Redesigning an antibody Fv against a Nocardia carboxymuconolactone decarboxylase family protein

The target was a carboxymuconolactone decarboxylase family protein from Nocardia: MRPSLDKVMPEAWEAAEAFSSAIRSAVLRRGLSAQETEFIKLRASQLNACAFCVELHSREARRAGIAQQQLDVLPAWRETGLFDERQRAVLAVAEAATVLPTTDESEADLVGARRVLGEEAFVAAEWVAVTINAFNRISILSRHTVRPRDTEGKIIR

The starting binder was an antibody Fv, one heavy and one light variable domain: VH: QVQLQQPGAELVRPGASVKLSCKASGYTFTDLNINWFKQRPDQGLEWIGRIYPVVGETHYNQKFKDKAILTVDRSSSTAYMQLSSLTSEDSAVYYCTREDNYDGFYGEFDYWGQGTSVTVSS VL: DVVMTQTPLSLPVSLGDQASISCRSSQTLGPYTPPKYFHWYLQKPGQSPKLLIYKASERASGVPDRFSGSGSGTDFTLKISRVEAEDLGVYFCSQYFRLPTTFGGGTKLEIK

Co-folded model of the target and the binder:
Amino acid sequence: MRPSLDKVMPEAWEAAEAFSSAIRSAVLRRGLSAQETEFIKLRASQLNACAFCVELHSREARRAGIAQQQLDVLPAWRETGLFDERQRAVLAVAEAATVLPTTDESEADLVGARRVLGEEAFVAAEWVAVTINAFNRISILSRHTVRPRDTEGKIIR
Amino acid sequence: QVQLQQPGAELVRPGASVKLSCKASGYTFTDLNINWFKQRPDQGLEWIGRIYPVVGETHYNQKFKDKAILTVDRSSSTAYMQLSSLTSEDSAVYYCTREDNYDGFYGEFDYWGQGTSVTVSS
Amino acid sequence: DVVMTQTPLSLPVSLGDQASISCRSSQTLGPYTPPKYFHWYLQKPGQSPKLLIYKASERASGVPDRFSGSGSGTDFTLKISRVEAEDLGVYFCSQYFRLPTTFGGGTKLEIK
């Protein structure tokens, strides 16, 4: 049983949460929507296999209004036409920032995403991707638990 | 069903020490912090400190750092609080609580023991 | 220490009345809207406190929808739309933004 990073060093967790909050505020001002943010967070969480983060960001994605059909096929987003141009751009950013080192293909994806999103939203998308990757690692190394929920979505305590 | 079991009462003499127990069941004891509170009618609820059972990491209210020592026994899923040098000011009900901190430190004390009434009298 | 000030200290009501309890913190409780560090507890006579509302506005499991919480910054409110006998007891607000975690002094909800 491994200690949780956040429980042993709560001061570091406080700083991480303040950082995440600043990013959330800043990206909205840079033209990145709440839905686009949740696509990045959920996709990166899937790629890193963070069960806690996948469960959390699936719920947040639904709250942001992302359709369940898009969430169901998200791991195969490249294979379907269910994602619009901006959604595909932010998903490409999530892939490129998470699966390192970059390749010729992911570098091309970043060039294309920058063209679609524009400079400010592209940088915002990259910041979201960086941030979620950090939180994925905190939760994985800490073995944060996926809690059971009832049919109304409330935690069964 | 989550439970935190505490003895109901302790009668102790001034200057003595007492060790209060809090036996947890119904969840994985090492997953979550245990917090301790003192309740007196004239002073309400006061936080004493918290302990993380995996490593025994503690954080104390400065007011209680020379009064209370928090420990755990992981094999019996039991948290302990030792109170020393007891005076009449230590007469109170003492609660242990589970802190629901799976995803952060927001202070959700979702399950409480029934409390131990400590009476310090000569 | 963050001081949590509750008003009123005693709230006599008739069954079926609406009740409103206020809690003011001596400083803001973090950057989040809604606040994540502010909670309400109910202590019924002879019982330990029980979590009622967490993160200012979320009802704990089993808490009926006649209870609602709101607020931000330094000002927080708990409302009970129609008081029932099982709602009687002492209500406490709490904060966890700064250690030591602190509670309000309590509001006793009692029958007139």

Residues were numbered sequentially along each chain, not by an antibody scheme. The site combined three parts of the target: its N-terminal stretch, including Pro3, Ser4 and the helical residues from Asp6 to Glu17; Phe52 on another helix; and a C-terminal region rich in positive charge, with Arg147 and Arg157. In the starting model, the heavy chain's CDR-H2 lay over the N-terminal stretch, while its long CDR-H3 reached across to the arginines.

Both the structures and the shifts in binding described here came from a computational model judging predicted interfaces, and nothing was measured. Each round was compared with the working design, meaning the best one so far.

Round 1. The edit was heavy Y52D, in CDR-H2. The old Tyr52 rested against the target's Pro3, Lys7 and Val8 and hydrogen-bonded to Ser4, including its backbone. Y52D probably impaired binding, by the model's reckoning, and the working design stayed as it was. The model could not place Asp52 with confidence, so its contacts are unknown. A likely reason is that a small, charged side chain cannot replace the broad surface of a tyrosine.

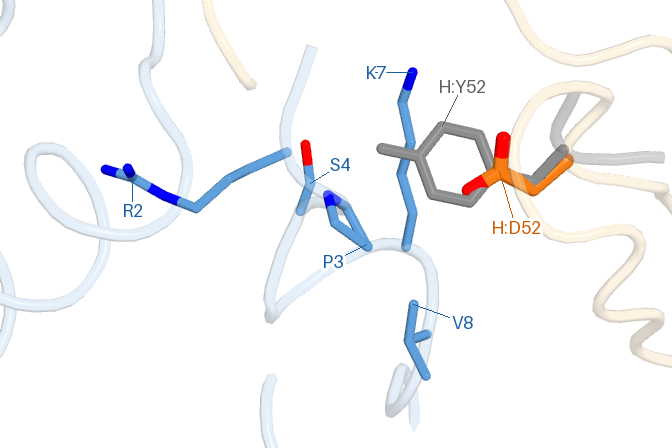
Close-up of heavy Y52D, with the old side chain in gray, the new one in orange and the target's residues, including Pro3, Ser4, Lys7 and Val8, in blue. Only one of the repeated predictions is pictured each time, with dashes for its possible hydrogen bonds; a bond that most other predictions lack is treated as absent in the text.

Round 2. The edit was light Y37F, in CDR-L1. The old Tyr37 only grazed the target's Glu17. The predicted interface score was likely equal to that of the working design, which was kept. Phe37 made no steady contact with the target. Elsewhere, heavy His59 settled against Pro10, while heavy Thr30 and Asp110 lost their contacts with Met1 and Arg157. The tyrosine's hydroxyl probably mattered little here because the residue had so slight a hold to begin with.

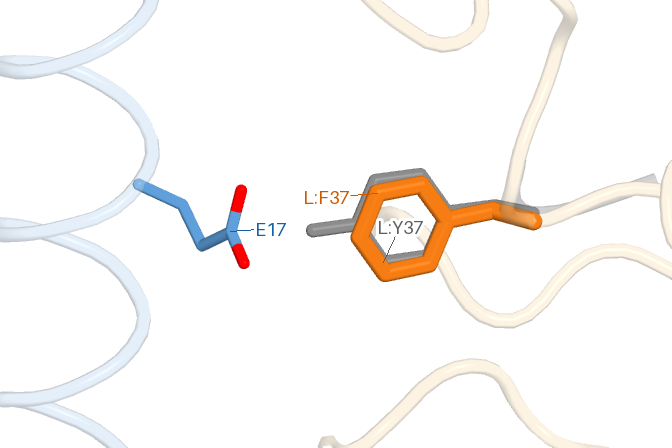
Close-up of light Y37F, with the target's Glu17.

Round 3. The edit was heavy T28N, in CDR-H1. The old Thr28 had no steady contact with the target. Computed for T28N: unaltered binding, so the working design did not change. Asn28 could not be placed confidently. Swapping one small polar residue for another, at a position that was not holding the target, probably left little to gain or lose.

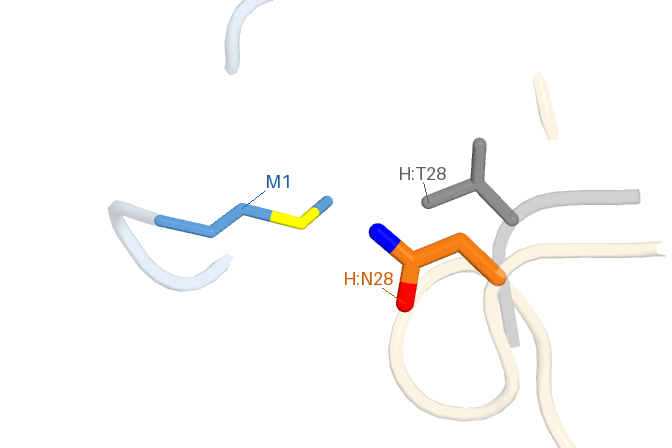
Close-up of heavy T28N, with the target's Met1.

Round 4. The edit was heavy Y52R, back at the CDR-H2 position from round 1. Tyr52 still had its contacts with the target's Pro3, Lys7 and Val8 and its hydrogen bonds to Ser4. When Y52R went into the binder, predicted affinity fell, and the working design stood. Again the model gave no trustworthy position for the new side chain. Arginine is long, so size alone is not the issue; more likely, neither charged residue offers what the tyrosine's aromatic ring and hydroxyl provide together.

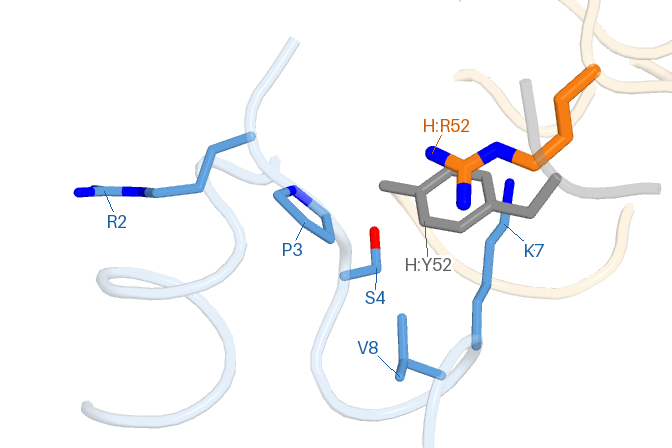
Close-up of heavy Y52R, with the target's Pro3, Ser4, Lys7 and Val8 among the residues drawn.

Round 5. Two edits came together: heavy D103F in CDR-H3 and light L99Q in CDR-L3. The old Asp103 lay against the target's Phe52, and the old Leu99 had no steady contact. Together they probably improved binding, according to the model, and both were carried forward. Phe103 now reached Trp13 and His144 as well as Phe52, while Gln99 still touched nothing steadily. An aromatic side chain plausibly suits these aromatic neighbors better than an acid does, though the pair was never separated.

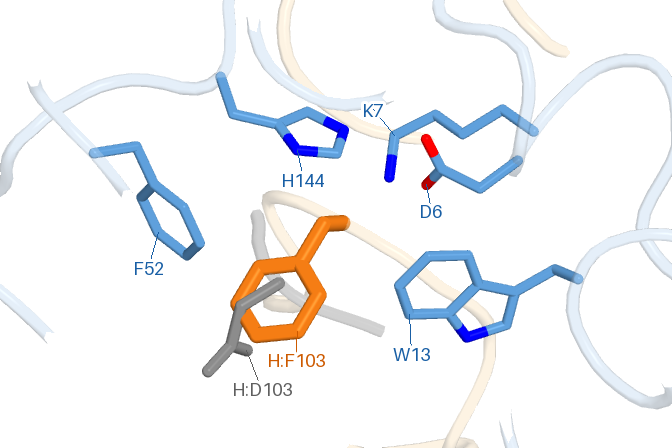
Close-up of heavy D103F, with the target's Asp6, Lys7, Trp13, Phe52 and His144.

Round 6. Three edits came together: heavy N33D in CDR-H1, heavy E57I in CDR-H2 and light R98K in CDR-L3. The old Asn33 grazed the target's Lys7, the old Glu57 grazed Val8, and the old Arg98 formed a salt bridge with Glu14. The predicted interface score was likely better than that of the working design, and all three edits were kept. Asp33 formed a salt bridge with Lys7, Ile57 still only brushed Val8, and Lys98 lost its hold on Glu14. The new pairing of opposite charges at Lys7 may have helped, but the round cannot say which edit did the work.

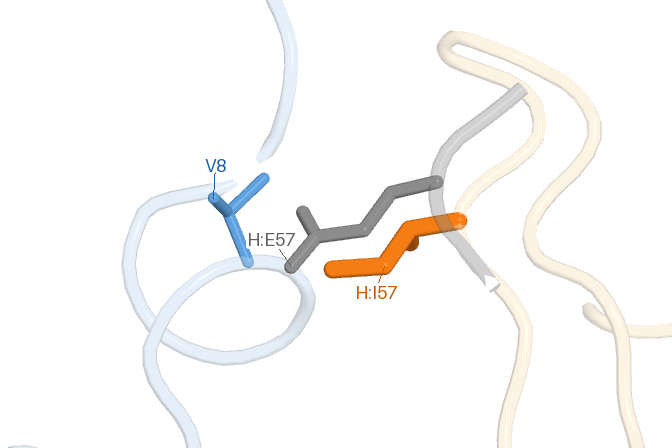
Close-up of heavy E57I, with the target's Val8.

Round 7. The edit was heavy H59F, in CDR-H2. The old His59 grazed the target's Pro10. Computed for H59F: tighter binding to the target, so Phe59 joined the working design. The new ring lay firmly against Pro10. Phenylalanine is less polar than histidine, which probably suits a proline surface.

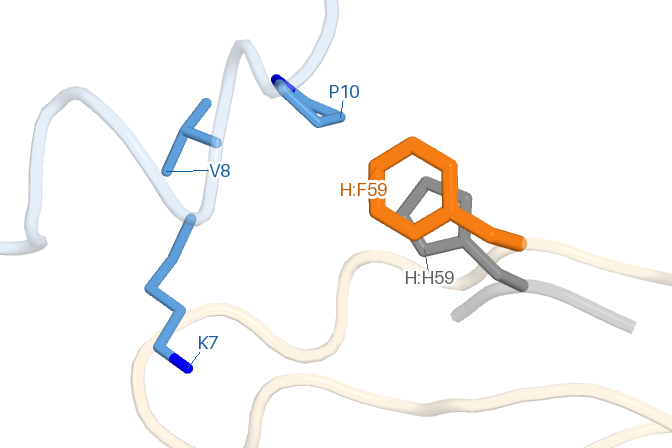
Close-up of heavy H59F, with the target's Lys7, Val8 and Pro10.

Round 8. The edit was light P100L, in CDR-L3. The old Pro100 had no steady contact with the target. When P100L went into the binder, predicted affinity rose, and the edit was carried forward. Leu100 did not touch the target steadily either. Around it, light Gln99 came to rest on Pro10 and heavy Tyr106 hydrogen-bonded to the backbone of Asp6, but heavy Phe105 lost its contacts with Lys7 and Pro10. With gains and losses this mixed, the contacts do not explain the result.

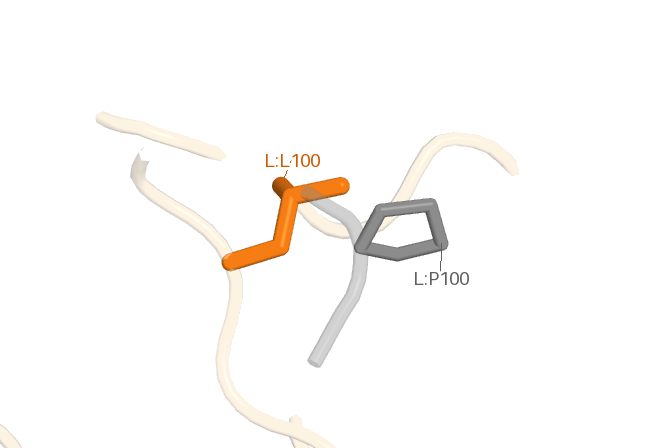
Close-up of light P100L, where no target residue is close enough to be drawn.

Round 9. Three edits came together: heavy I57M in CDR-H2, heavy E108Q in CDR-H3 and light Y32Q in CDR-L1. The old Ile57 lay against the target's Val8, the old Glu108 formed a salt bridge with Arg157, and the old Tyr32 grazed Arg24. The trio probably impaired binding, in the model's estimate, and the working design was retained. Met57 kept the contact with Val8 and Gln32 lay against Glu17, but Gln108 held nothing steadily. Heavy Asp100 and Asp110 also lost their salt bridges with Arg157. Removing the negative charge at 108 may have hurt, although no single edit can be blamed.

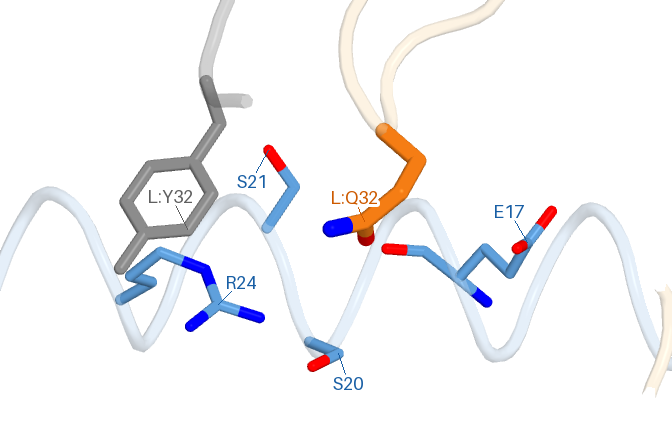
Close-up of light Y32Q, with the old binder laid onto the new pose and the target's Glu17, Ser20, Ser21 and Arg24 drawn.

Round 10. The edit was heavy L32D, in CDR-H1. The old Leu32 grazed the target's Lys7. The predicted interface score was likely better than that of the working design, and Asp32 was carried forward. The new side chain just brushed Arg147. Elsewhere, heavy Phe103 gained contact with Asp6, and heavy Phe105 with Ile155 and Arg157, while heavy Asp110 lost its salt bridge with Arg157. An acid near positively charged Arg147 is a reasonable match, though so light a touch makes the explanation tentative.

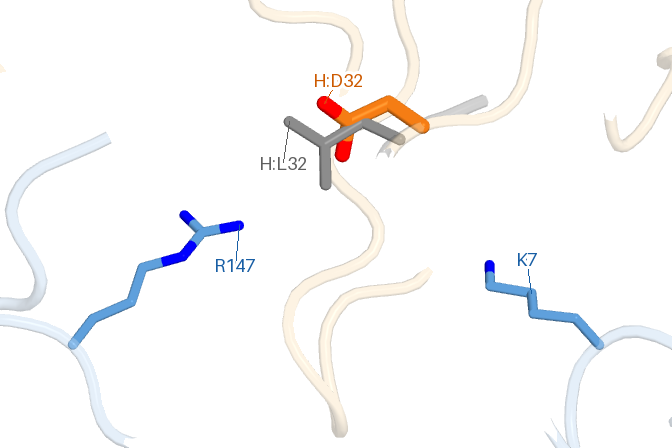
Close-up of heavy L32D, with the target's Lys7 and Arg147.

Round 11. The edit was heavy V54I, in CDR-H2. The old Val54 lay against the target's Met1 and Pro3. Computed for V54I: unaltered binding, so the working design kept its valine. Ile54 touched the same two residues, and heavy Glu99 gained a salt bridge with Lys7. Valine and isoleucine are both greasy and differ little in size, which probably explains the tie.

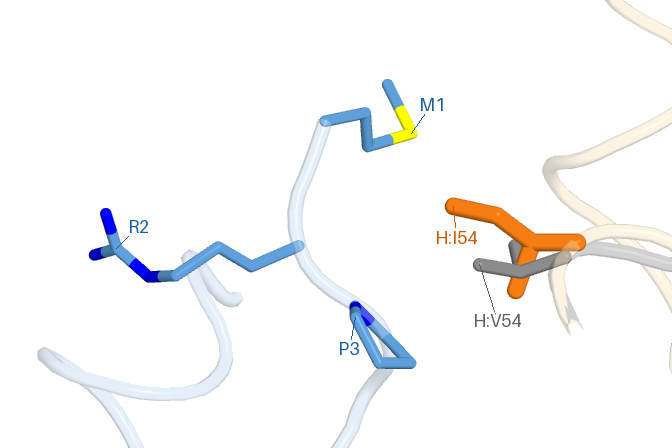
Close-up of heavy V54I, with the target's Met1, Arg2 and Pro3.

Round 12. The edit was heavy D100E, in CDR-H3. The old Asp100 formed salt bridges with the target's Arg147 and Arg157. When D100E went into the binder, predicted affinity fell sharply, and the working design remained. Glu100 kept both salt bridges and also lay against Arg147. However, heavy Asn101 lost its hydrogen bond to Lys7, and heavy Phe105 came away from Arg157. The charge was unchanged, so the extra length of glutamate may have upset its neighbors; the contacts alone do not account for so large a drop.

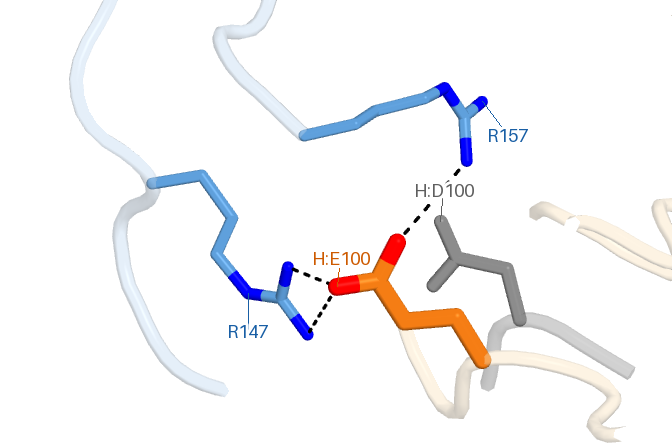
Close-up of heavy D100E, with the target's Arg147 and Arg157.

Round 13. The edit was heavy Y106N, in CDR-H3. The old Tyr106 hydrogen-bonded to the target's Asp6 and Trp13 and lay against Trp13. Y106N probably impaired binding, as the model saw it, and the tyrosine stayed in the working design. Asn106 made no steady contact. Heavy Asp100 also lost its salt bridge with Arg147, although heavy Tyr52 gained a hydrogen bond to Ser4. Asparagine is polar but smaller and has no aromatic ring, so it probably could not cover Trp13 as tyrosine had.

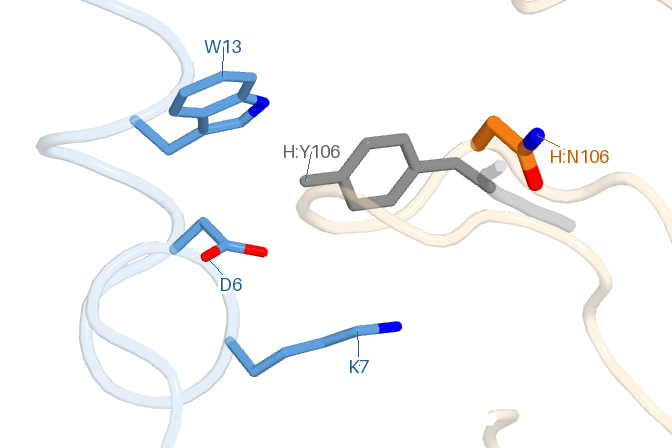
Close-up of heavy Y106N, with the target's Asp6, Lys7 and Trp13.

Round 14. Three CDR-H3 edits came together on the heavy chain: D100E, F105I and Y106M. The old Asp100 bridged to the target's Arg147 and Arg157, the old Phe105 lay against Ile155 and Arg157, and the old Tyr106 held Asp6 and Trp13. The predicted interface score was likely far worse than that of the working design, which was left unchanged. Glu100 again kept both salt bridges, Ile105 shifted to Pro10, and Met106 held nothing steadily. D100E had already brought a large predicted loss alone, so it may account for much of this one; the shares of the other two remain unknown.

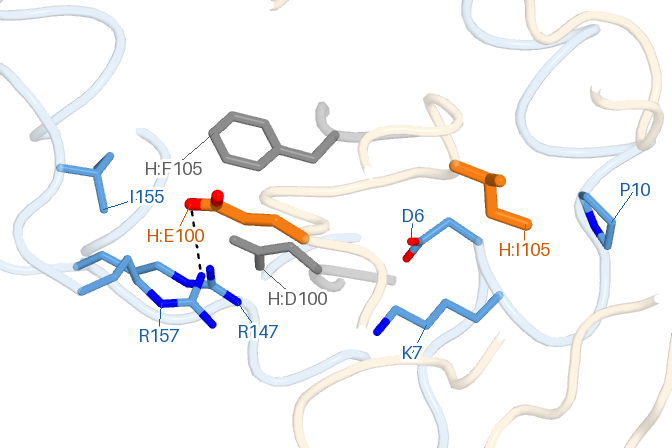
Close-up of heavy D100E and F105I, with the target's Asp6, Lys7, Pro10, Arg147, Ile155 and Arg157.

Round 15. The edit was heavy F103E, in CDR-H3. The old Phe103 lay against the target's Asp6, Trp13, Phe52 and His144. Computed for F103E: far weaker binding to the target, so Phe103 was kept. Glu103 still touched Phe52 and formed salt bridges with Arg59 and Arg149, but it sat near the like charge of Glu55. Heavy Asp33 also lost its salt bridge with Lys7. The new salt bridges probably did not make up for losing an aromatic side chain among Trp13, Phe52 and His144.

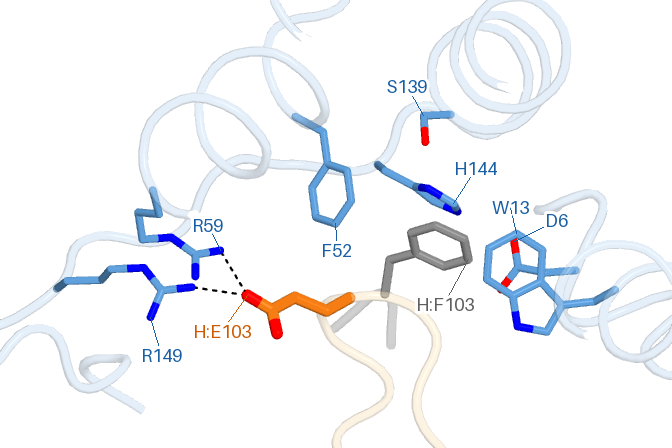
Close-up of heavy F103E, with the target's Asp6, Trp13, Phe52, Arg59, Ser139, His144 and Arg149.

The best design overall was therefore the working design as it stood after round 10. It carried heavy L32D, N33D, E57I, H59F and D103F, and light R98K, L99Q and P100L. Its predicted binding was far better than that of the start, and its modelled interface was a confident one.

The final binder sequence was: VH: QVQLQQPGAELVRPGASVKLSCKASGYTFTDDDINWFKQRPDQGLEWIGRIYPVVGITFYNQKFKDKAILTVDRSSSTAYMQLSSLTSEDSAVYYCTREDNYFGFYGEFDYWGQGTSVTVSS VL: DVVMTQTPLSLPVSLGDQASISCRSSQTLGPYTPPKYFHWYLQKPGQSPKLLIYKASERASGVPDRFSGSGSGTDFTLKISRVEAEDLGVYFCSQYFKQLTTFGGGTKLEIK

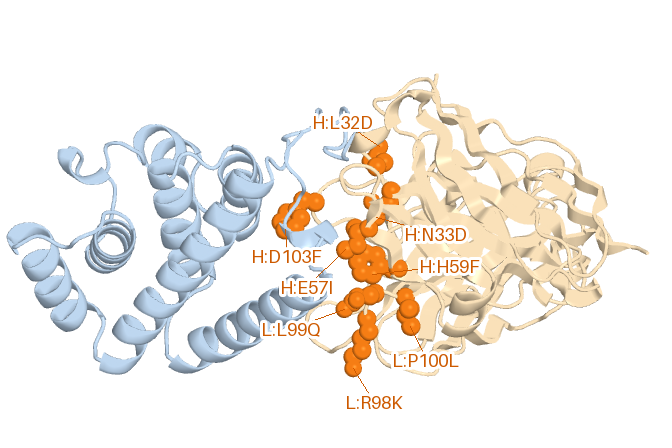
The whole final complex, with the target in pale blue, the binder in pale orange and the side chains that differ from the start shown as orange spheres.

What did this target want from a binder? The predictions favored a heavy chain that does most of the work, with aromatic and greasy side chains over the N-terminal stretch and acids facing the positive charges.

In CDR-H2, they favored keeping Tyr52 over Pro3, Ser4, Lys7 and Val8, since both an acid and a base there were predicted to weaken binding. Position 54 needed a modest greasy residue against Met1 and Pro3, and valine and isoleucine served equally well. Phenylalanine at 59 suited Pro10 better than histidine did.

In CDR-H3, Phe103 belonged among Trp13, Phe52 and His144. Glutamate there was clearly disfavored, and the original aspartate also gave way to phenylalanine, though in a paired round. Tyr106 was worth keeping for Asp6 and Trp13. At 100, the predictions favored aspartate specifically: glutamate kept the salt bridges with Arg147 and Arg157 yet fared far worse, so matching the charge was not enough.

Other lessons are softer. An acid at heavy 32 was favored, though its contact was slight. An acid at heavy 33 pairs sensibly with Lys7, and one at 108 with Arg157, but both positions changed only alongside others. Leucine at light 100 was favored for reasons the contacts do not show, while changes at heavy 28 and light 37 made no predicted difference.

The main things to avoid, then, are charged replacements for the aromatic residues at heavy 52 and 103, a smaller side chain such as asparagine at 106, and the assumption that a longer acid can stand in for a shorter one.